# A nanobody against a Skunavirus putative HNH endonuclease

The starting design is a 117-residue nanobody modelled against a putative HNH endonuclease from Skunavirus, where it lies across several strands and a connecting loop.

Target sequence: MKYIKFRERYIVSDAGLIWAIKKDGLKLKKQHISPKGYKKTNIDKVPLFVHRIVMEAFKGKSDLTVDHIDGNKLNNSLDNLEYVTIQENIKRAWNNGANGKRRVFKVAFLYNGLFYENKEDIKESYNEKEVKKIKYKEI

Starting design: QLQLVESGGGLVQAGGSMRLSCAASGSISDYFMGWHRQAPGKQRELVAAIIGDVTIYDDSVKGRFTISRDNTKNTVYLQMNSLKVEDTAVYYCARFDSPEGDTFAYWGQGTQVTVSS

A model of the two together, with the target as the first chain:
Amino acid sequence: MKYIKFRERYIVSDAGLIWAIKKDGLKLKKQHISPKGYKKTNIDKVPLFVHRIVMEAFKGKSDLTVDHIDGNKLNNSLDNLEYVTIQENIKRAWNNGANGKRRVFKVAFLYNGLFYENKEDIKESYNEKEVKKIKYKEI
Amino acid sequence: QLQLVESGGGLVQAGGSMRLSCAASGSISDYFMGWHRQAPGKQRELVAAIIGDVTIYDDSVKGRFTISRDNTKNTVYLQMNSLKVEDTAVYYCARFDSPEGDTFAYWGQGTQVTVSS
Repeated sequence: MKYIKFRERYIVSDAGLIWAIKKDGLKLKKQHISPKGYKKTNIDKVPLFVHRIVMEAFKGKSDLTVDHIDGNKLNNSLDNLEYVTIQENIKRAWNNGANGKRRVFKVAFLYNGLFYENKEDIKESYNEKEVKKIKYKEI
Repeated sequence: QLQLVESGGGLVQAGGSMRLSCAASGSISDYFMGWHRQAPGKQRELVAAIIGDVTIYDDSVKGRFTISRDNTKNTVYLQMNSLKVEDTAVYYCARFDSPEGDTFAYWGQGTQVTVSS
């Protein structure tokens, strides 16, 4: 198991554990499950997603989304996490997540092998018959 | 039952050096190991901790104290340099365990460090 300092007063493991450095010792941070099923904890009084804490600690900050490779939102081990583009996120949800009933889906448009969040982003070669409306879930 | 035994304490003049040792009866390699101190009338405070290659120091000792370990001997060390009268305390070794998500520590009996002016 690997460990790294995070924001001066914390230690993060590559298994998704977070320790606070207190005056009287080390304390394992309790983690809470958000309504969407992601783990959160407070860092410097700010609630953060555990998957983002792990990725920032080991891989640096990024504006990319974090994907759980095995689809288990509770598995925040570093080897189960990766930064992905919006294109890759939608593509994965299209290939793997279309069978989810009763889930909240976003809508995207597939054109010429690329995913778009709206049709207006498909310029010059817009052809309504070639544009496929798809449902996908946010990762 | 894990046992932690501190040694190496005693009397030293201000500006002097001292090395503390903590012998563990079991493995330390996968655990946070720490040195704490308790001065008279004060709460026990973290001085330094180590896990893997990560070291942690209280600001009052940073640059003067060095924590290290020998996993083959199940022993943790605290090298204390440039000692001050304010460093006078009982020094305790600890191993932090987190079974099932709760944190607790095994403690040694402590070793007295007295820094005279």

Numbering is sequential along each chain and follows no antibody scheme. The binder's CDR1 rests on target I11, W19 and L26, while CDR2 covers target Y3, K5, I11 and I21. CDR3 meets target G25, L26, L28 and K30, and the framework touches the target loop from K23 to G25.

All structures and effects on binding here are computed rather than measured, with each outcome reflecting how a predicted interface scores. Each step mutates the running best, initially the starting design.

## The face around target Y3 and W19

Step 1 makes I51W in CDR2, where isoleucine lies against target Y3. The variant scores far below the start. It has no reliable predicted placement, perhaps because tryptophan is too bulky here.

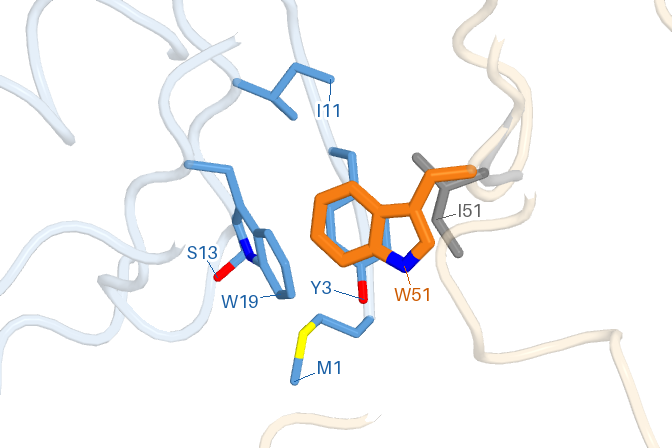
I51W laid onto the earlier design's pose, with the old side chain gray, the new one orange and target residues, including Y3, I11 and W19, blue. The close-ups each come from a single predicted structure, whose polar contacts are dashed; the text follows the consensus of the predictions, so the two can differ.

Step 2 tries F32E in CDR1, replacing a ring that contacts target I11, W19 and L26. This is predicted to impair binding severely. No convincing complex emerges, plausibly because a charge is costly to bury among nonpolar side chains.

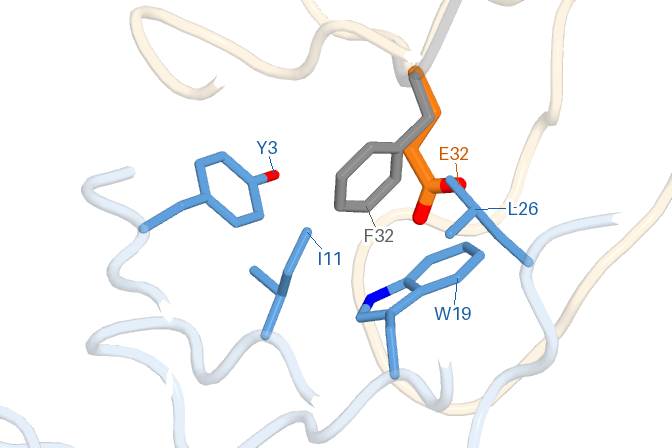
F32E laid onto the earlier design's pose, beside target Y3, I11, W19 and L26.

## The target segment from K23 to L26

Step 3 combines D58V/F96M. In CDR2, D58 forms a salt bridge with target K23, and in CDR3, F96 rests on target G25 and L26. The pair comes out ahead in the prediction and becomes the running best.

V58 has no consistent partner, while M96 keeps target L26. Binder V54 and E100 gain contacts with target I4 and L17 respectively, and the binder's G101 backbone hydrogen-bonds to target W19. Binder H36 loses its hydrogen bond to target D24, and binder E45 and D102 lose their salt bridges. Flexible methionine may let CDR3 settle differently, but this step cannot separate the two mutations.

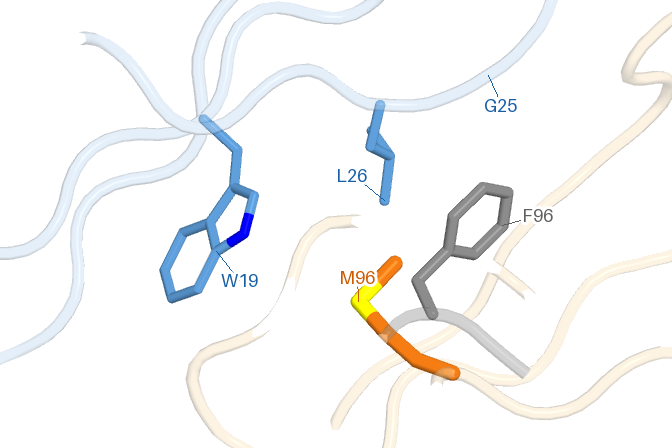
F96M with target W19, G25 and L26.

## CDR1 and CDR2 on the strands

Step 4 introduces F32L at the ring touching target I11, W19 and L26. The result is a far poorer predicted binder than the running best. Its placement is uncertain, suggesting that hydrophobicity alone is insufficient here.

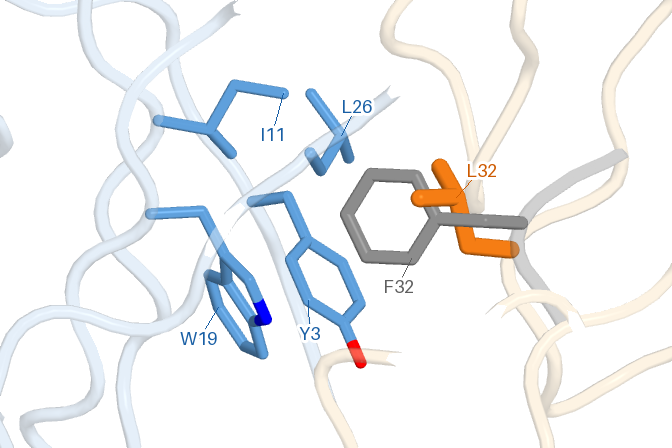
F32L with target Y3, I11, W19 and L26.

Step 5 makes V54T in CDR2, where valine touches target Y3, I4 and I11. It scores about level with the running best, so valine stays. Threonine keeps contact with Y3 and hydrogen-bonds to its backbone, but the bond from binder T55 to target K5 disappears. The gains and losses may cancel.

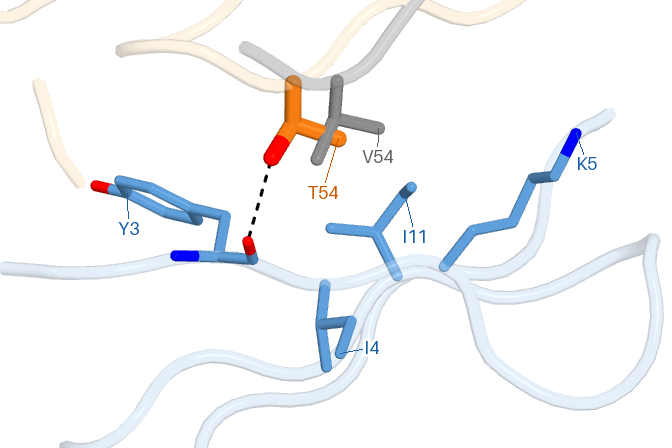
V54T with target Y3, I4, K5 and I11.

Step 6 applies F32E to the running best, again replacing the ring on target I11, W19 and L26. It is expected to reduce affinity sharply. Once more the binder finds no dependable position, consistent with a patch unsuited to charge.

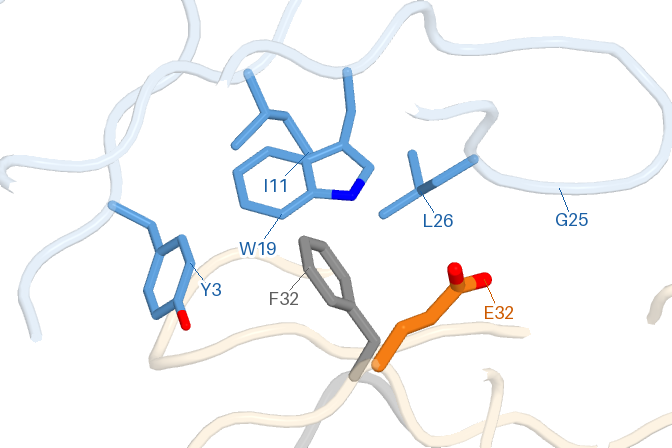
F32E with target Y3, I11, W19, G25 and L26.

Step 7 puts F32I against the same patch. It comes out far behind in the prediction. Isoleucine reaches target W19 and L26 but misses I11, while binder I56 picks up target L26. Taken with the leucine result, this suggests that a broad, flat ring spans the patch better than a smaller, branched chain.

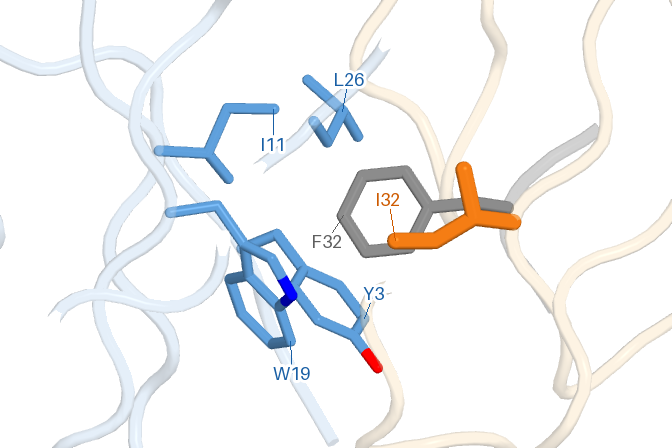
F32I with target Y3, I11, W19 and L26.

## CDR3 along target L17, W19 and L28

Step 8 makes E100T, where glutamate lies against target M1 and L17. The mutation is predicted to improve binding and is carried forward. Threonine retains only L17, so added contacts cannot explain the gain. A short, neutral side chain may simply cost less than a carboxylate beside leucine.

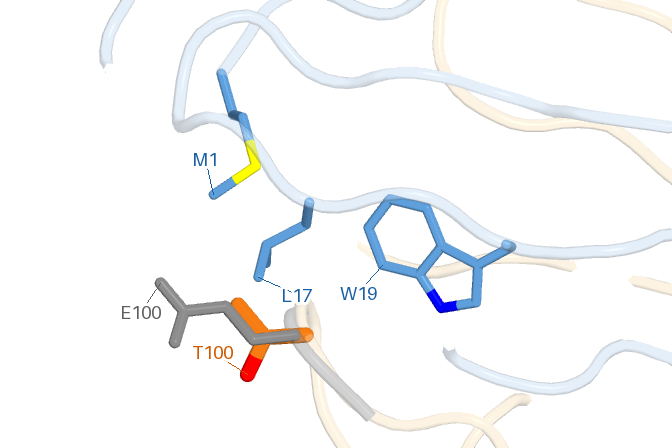
E100T with target M1, L17 and W19.

Step 9 reverses a charge with D102K. The aspartate touches target K27 and L28 and hydrogen-bonds to the L28 backbone. Predicted binding is essentially unchanged, and aspartate stays. Lysine keeps contact with L28 and bonds to it backbone to backbone. Binder F104 gains target L26, while binder L46 loses target D24. The sign of the charge seems to matter little.

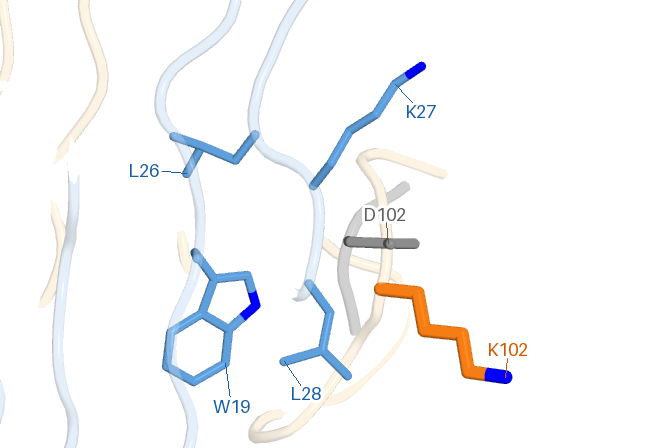
D102K with target W19, L26, K27 and L28.

Step 10 tries D102W at the same aspartate beside target K27 and L28. It scores far below the running best. Tryptophan touches L28 without a hydrogen bond, and binder V54 loses target I4. Binder F104 and L46 change contacts just as they do with lysine, so the missing bond or the ring's bulk is a likelier cause.

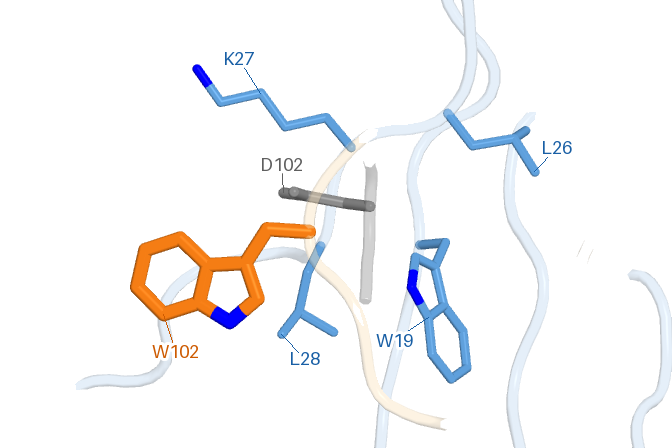
D102W with target W19, L26, K27 and L28.

Step 11 pairs T100F/G101K. Threonine contacts target L17, and the glycine backbone bonds to target W19. The variant is a poorer predicted binder. F100 touches target M1 and L17, K101 keeps the backbone bond, and binder L46 loses target D24. These contacts do not clearly explain the decline, and neither mutation can be singled out.

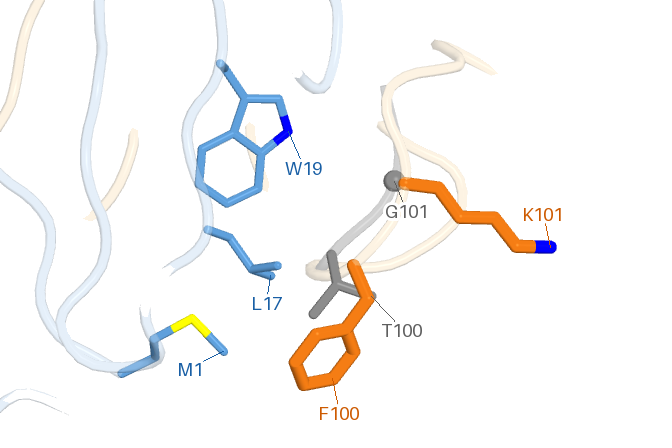
T100F/G101K with target M1, L17 and W19.

Step 12 introduces M96W, where methionine rests on target L26. This is expected to reduce affinity greatly. Tryptophan reaches both W19 and L26 on the target, but binder D102 loses target K27 and its bond to L28, and binder L46 loses target D24. The large ring probably makes room by displacing its neighbours.

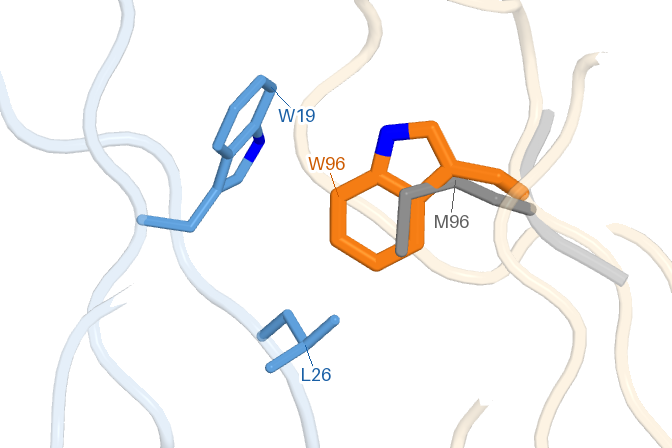
M96W with target W19 and L26.

## The strands from target Y3 to I21

Step 13 combines I51L/I56V in CDR2. I51 touches target Y3, and I56 touches target I11 and I21. The pair comes out behind in the prediction. Both positions keep their partners, while binder V54 gains contact with target I11 and binder L46 loses target D24. A looser fit is possible, though the contacts do not show which mutation matters.

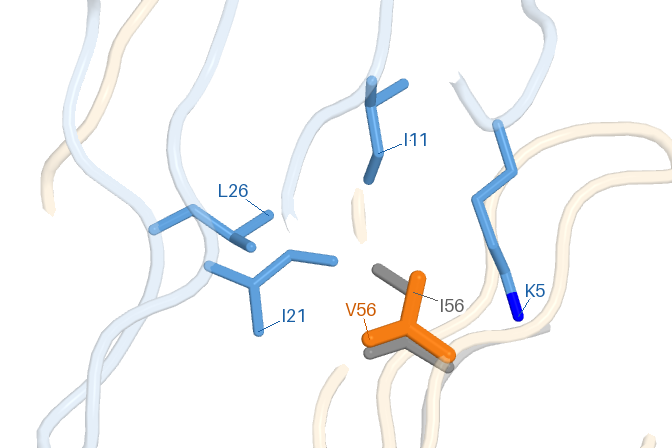
I56V with target K5, I11, I21 and L26.

Step 14 revisits F32L, with the ring now contacting target Y3 as well as I11, W19 and L26. It is predicted to impair binding heavily. The complex again cannot be placed with confidence, supporting a need for phenylalanine's size and shape.

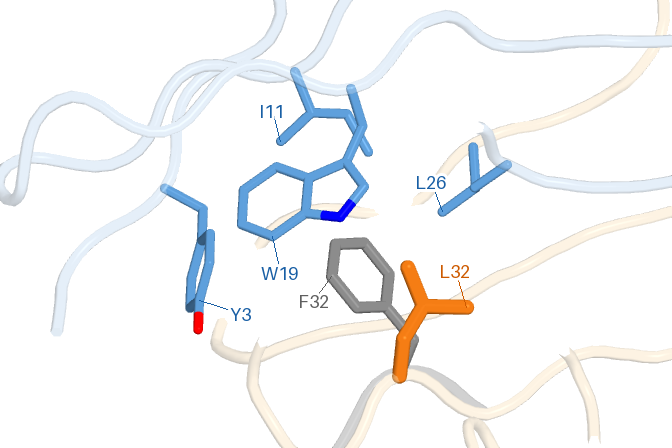
F32L with target Y3, I11, W19 and L26.

Step 15 makes T55L in CDR2, at a residue whose backbone bonds to target K5. The prediction hardly moves, so threonine stays. Leucine only grazes K5, and binder L46 loses target D24, suggesting that neither that contact nor the hydrogen bond is decisive.

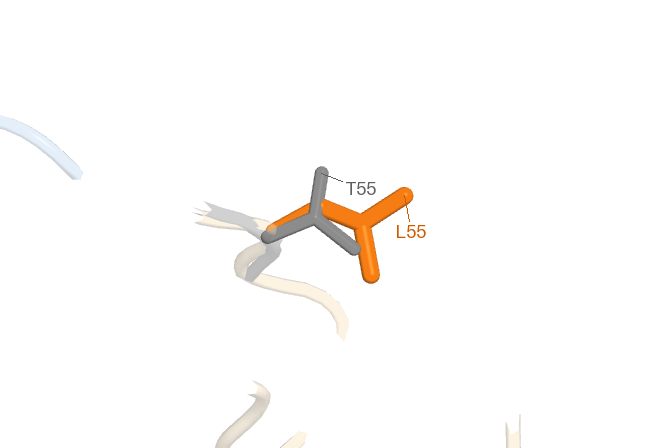
T55L, with no target residue close enough to be drawn.

## Around target K23 and W19

Step 16 makes V58D, returning the starting residue to a position where valine has no regular partner. It scores above the running best and replaces it. Aspartate forms a salt bridge with target K23, and framework E45 regains its own, so paired acids appear to suit this lysine. This also suggests that F96M drives the gain in step 3, although the background now differs.

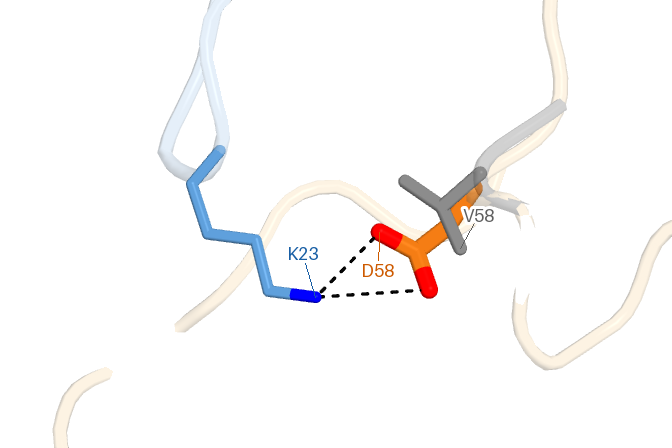
V58D with target K23.

Step 17 tries G101Y in CDR3, where the glycine backbone bonds to target W19. The variant is a far poorer predicted binder. Tyrosine loses the bond and scarcely reaches W19. Since lysine keeps that bond in step 11, the likely problem is how a bulky ring shifts the loop.

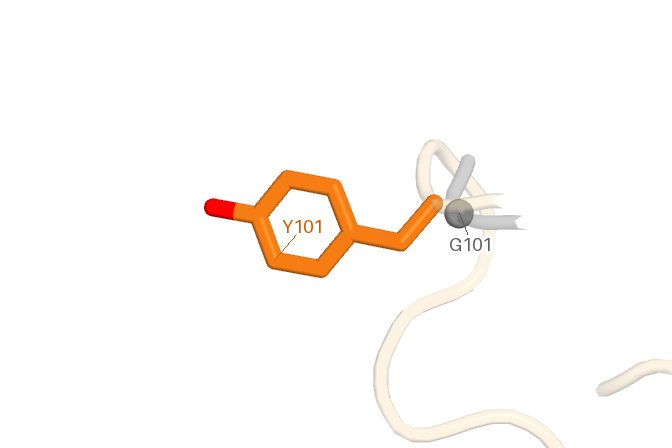
G101Y, with no target residue close enough to be drawn.

## The whole interface

The overall best is the design from step 16, which differs from the start by F96M/E100T. It scores far above the start, and its interface is predicted with confidence.

Final design: QLQLVESGGGLVQAGGSMRLSCAASGSISDYFMGWHRQAPGKQRELVAAIIGDVTIYDDSVKGRFTISRDNTKNTVYLQMNSLKVEDTAVYYCARMDSPTGDTFAYWGQGTQVTVSS

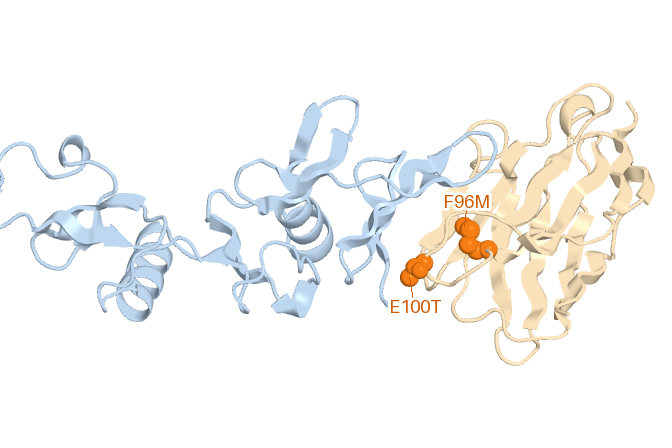
The whole final complex, with the target pale blue, the binder pale orange and side chains that differ from the start as orange spheres.

The predictions favor a nonpolar centre built on binder F32, whose ring spans target Y3, I11, W19 and L26. Beside it they favor isoleucines at binder positions 51 and 56, and valine or threonine at 54. In CDR3 they favor flexible methionine at 96, small neutral threonine at 100, glycine at 101 bonded to target W19, and a residue at 102 that keeps a hydrogen bond to the target's L28 backbone. Target K23 is best met by the binder's acidic E45 and D58, while binder position 55 tolerates leucine.

They disfavor glutamate, leucine or isoleucine at binder position 32, and large aromatic side chains at 51, 96, 101 and 102, even where the ring adds a contact.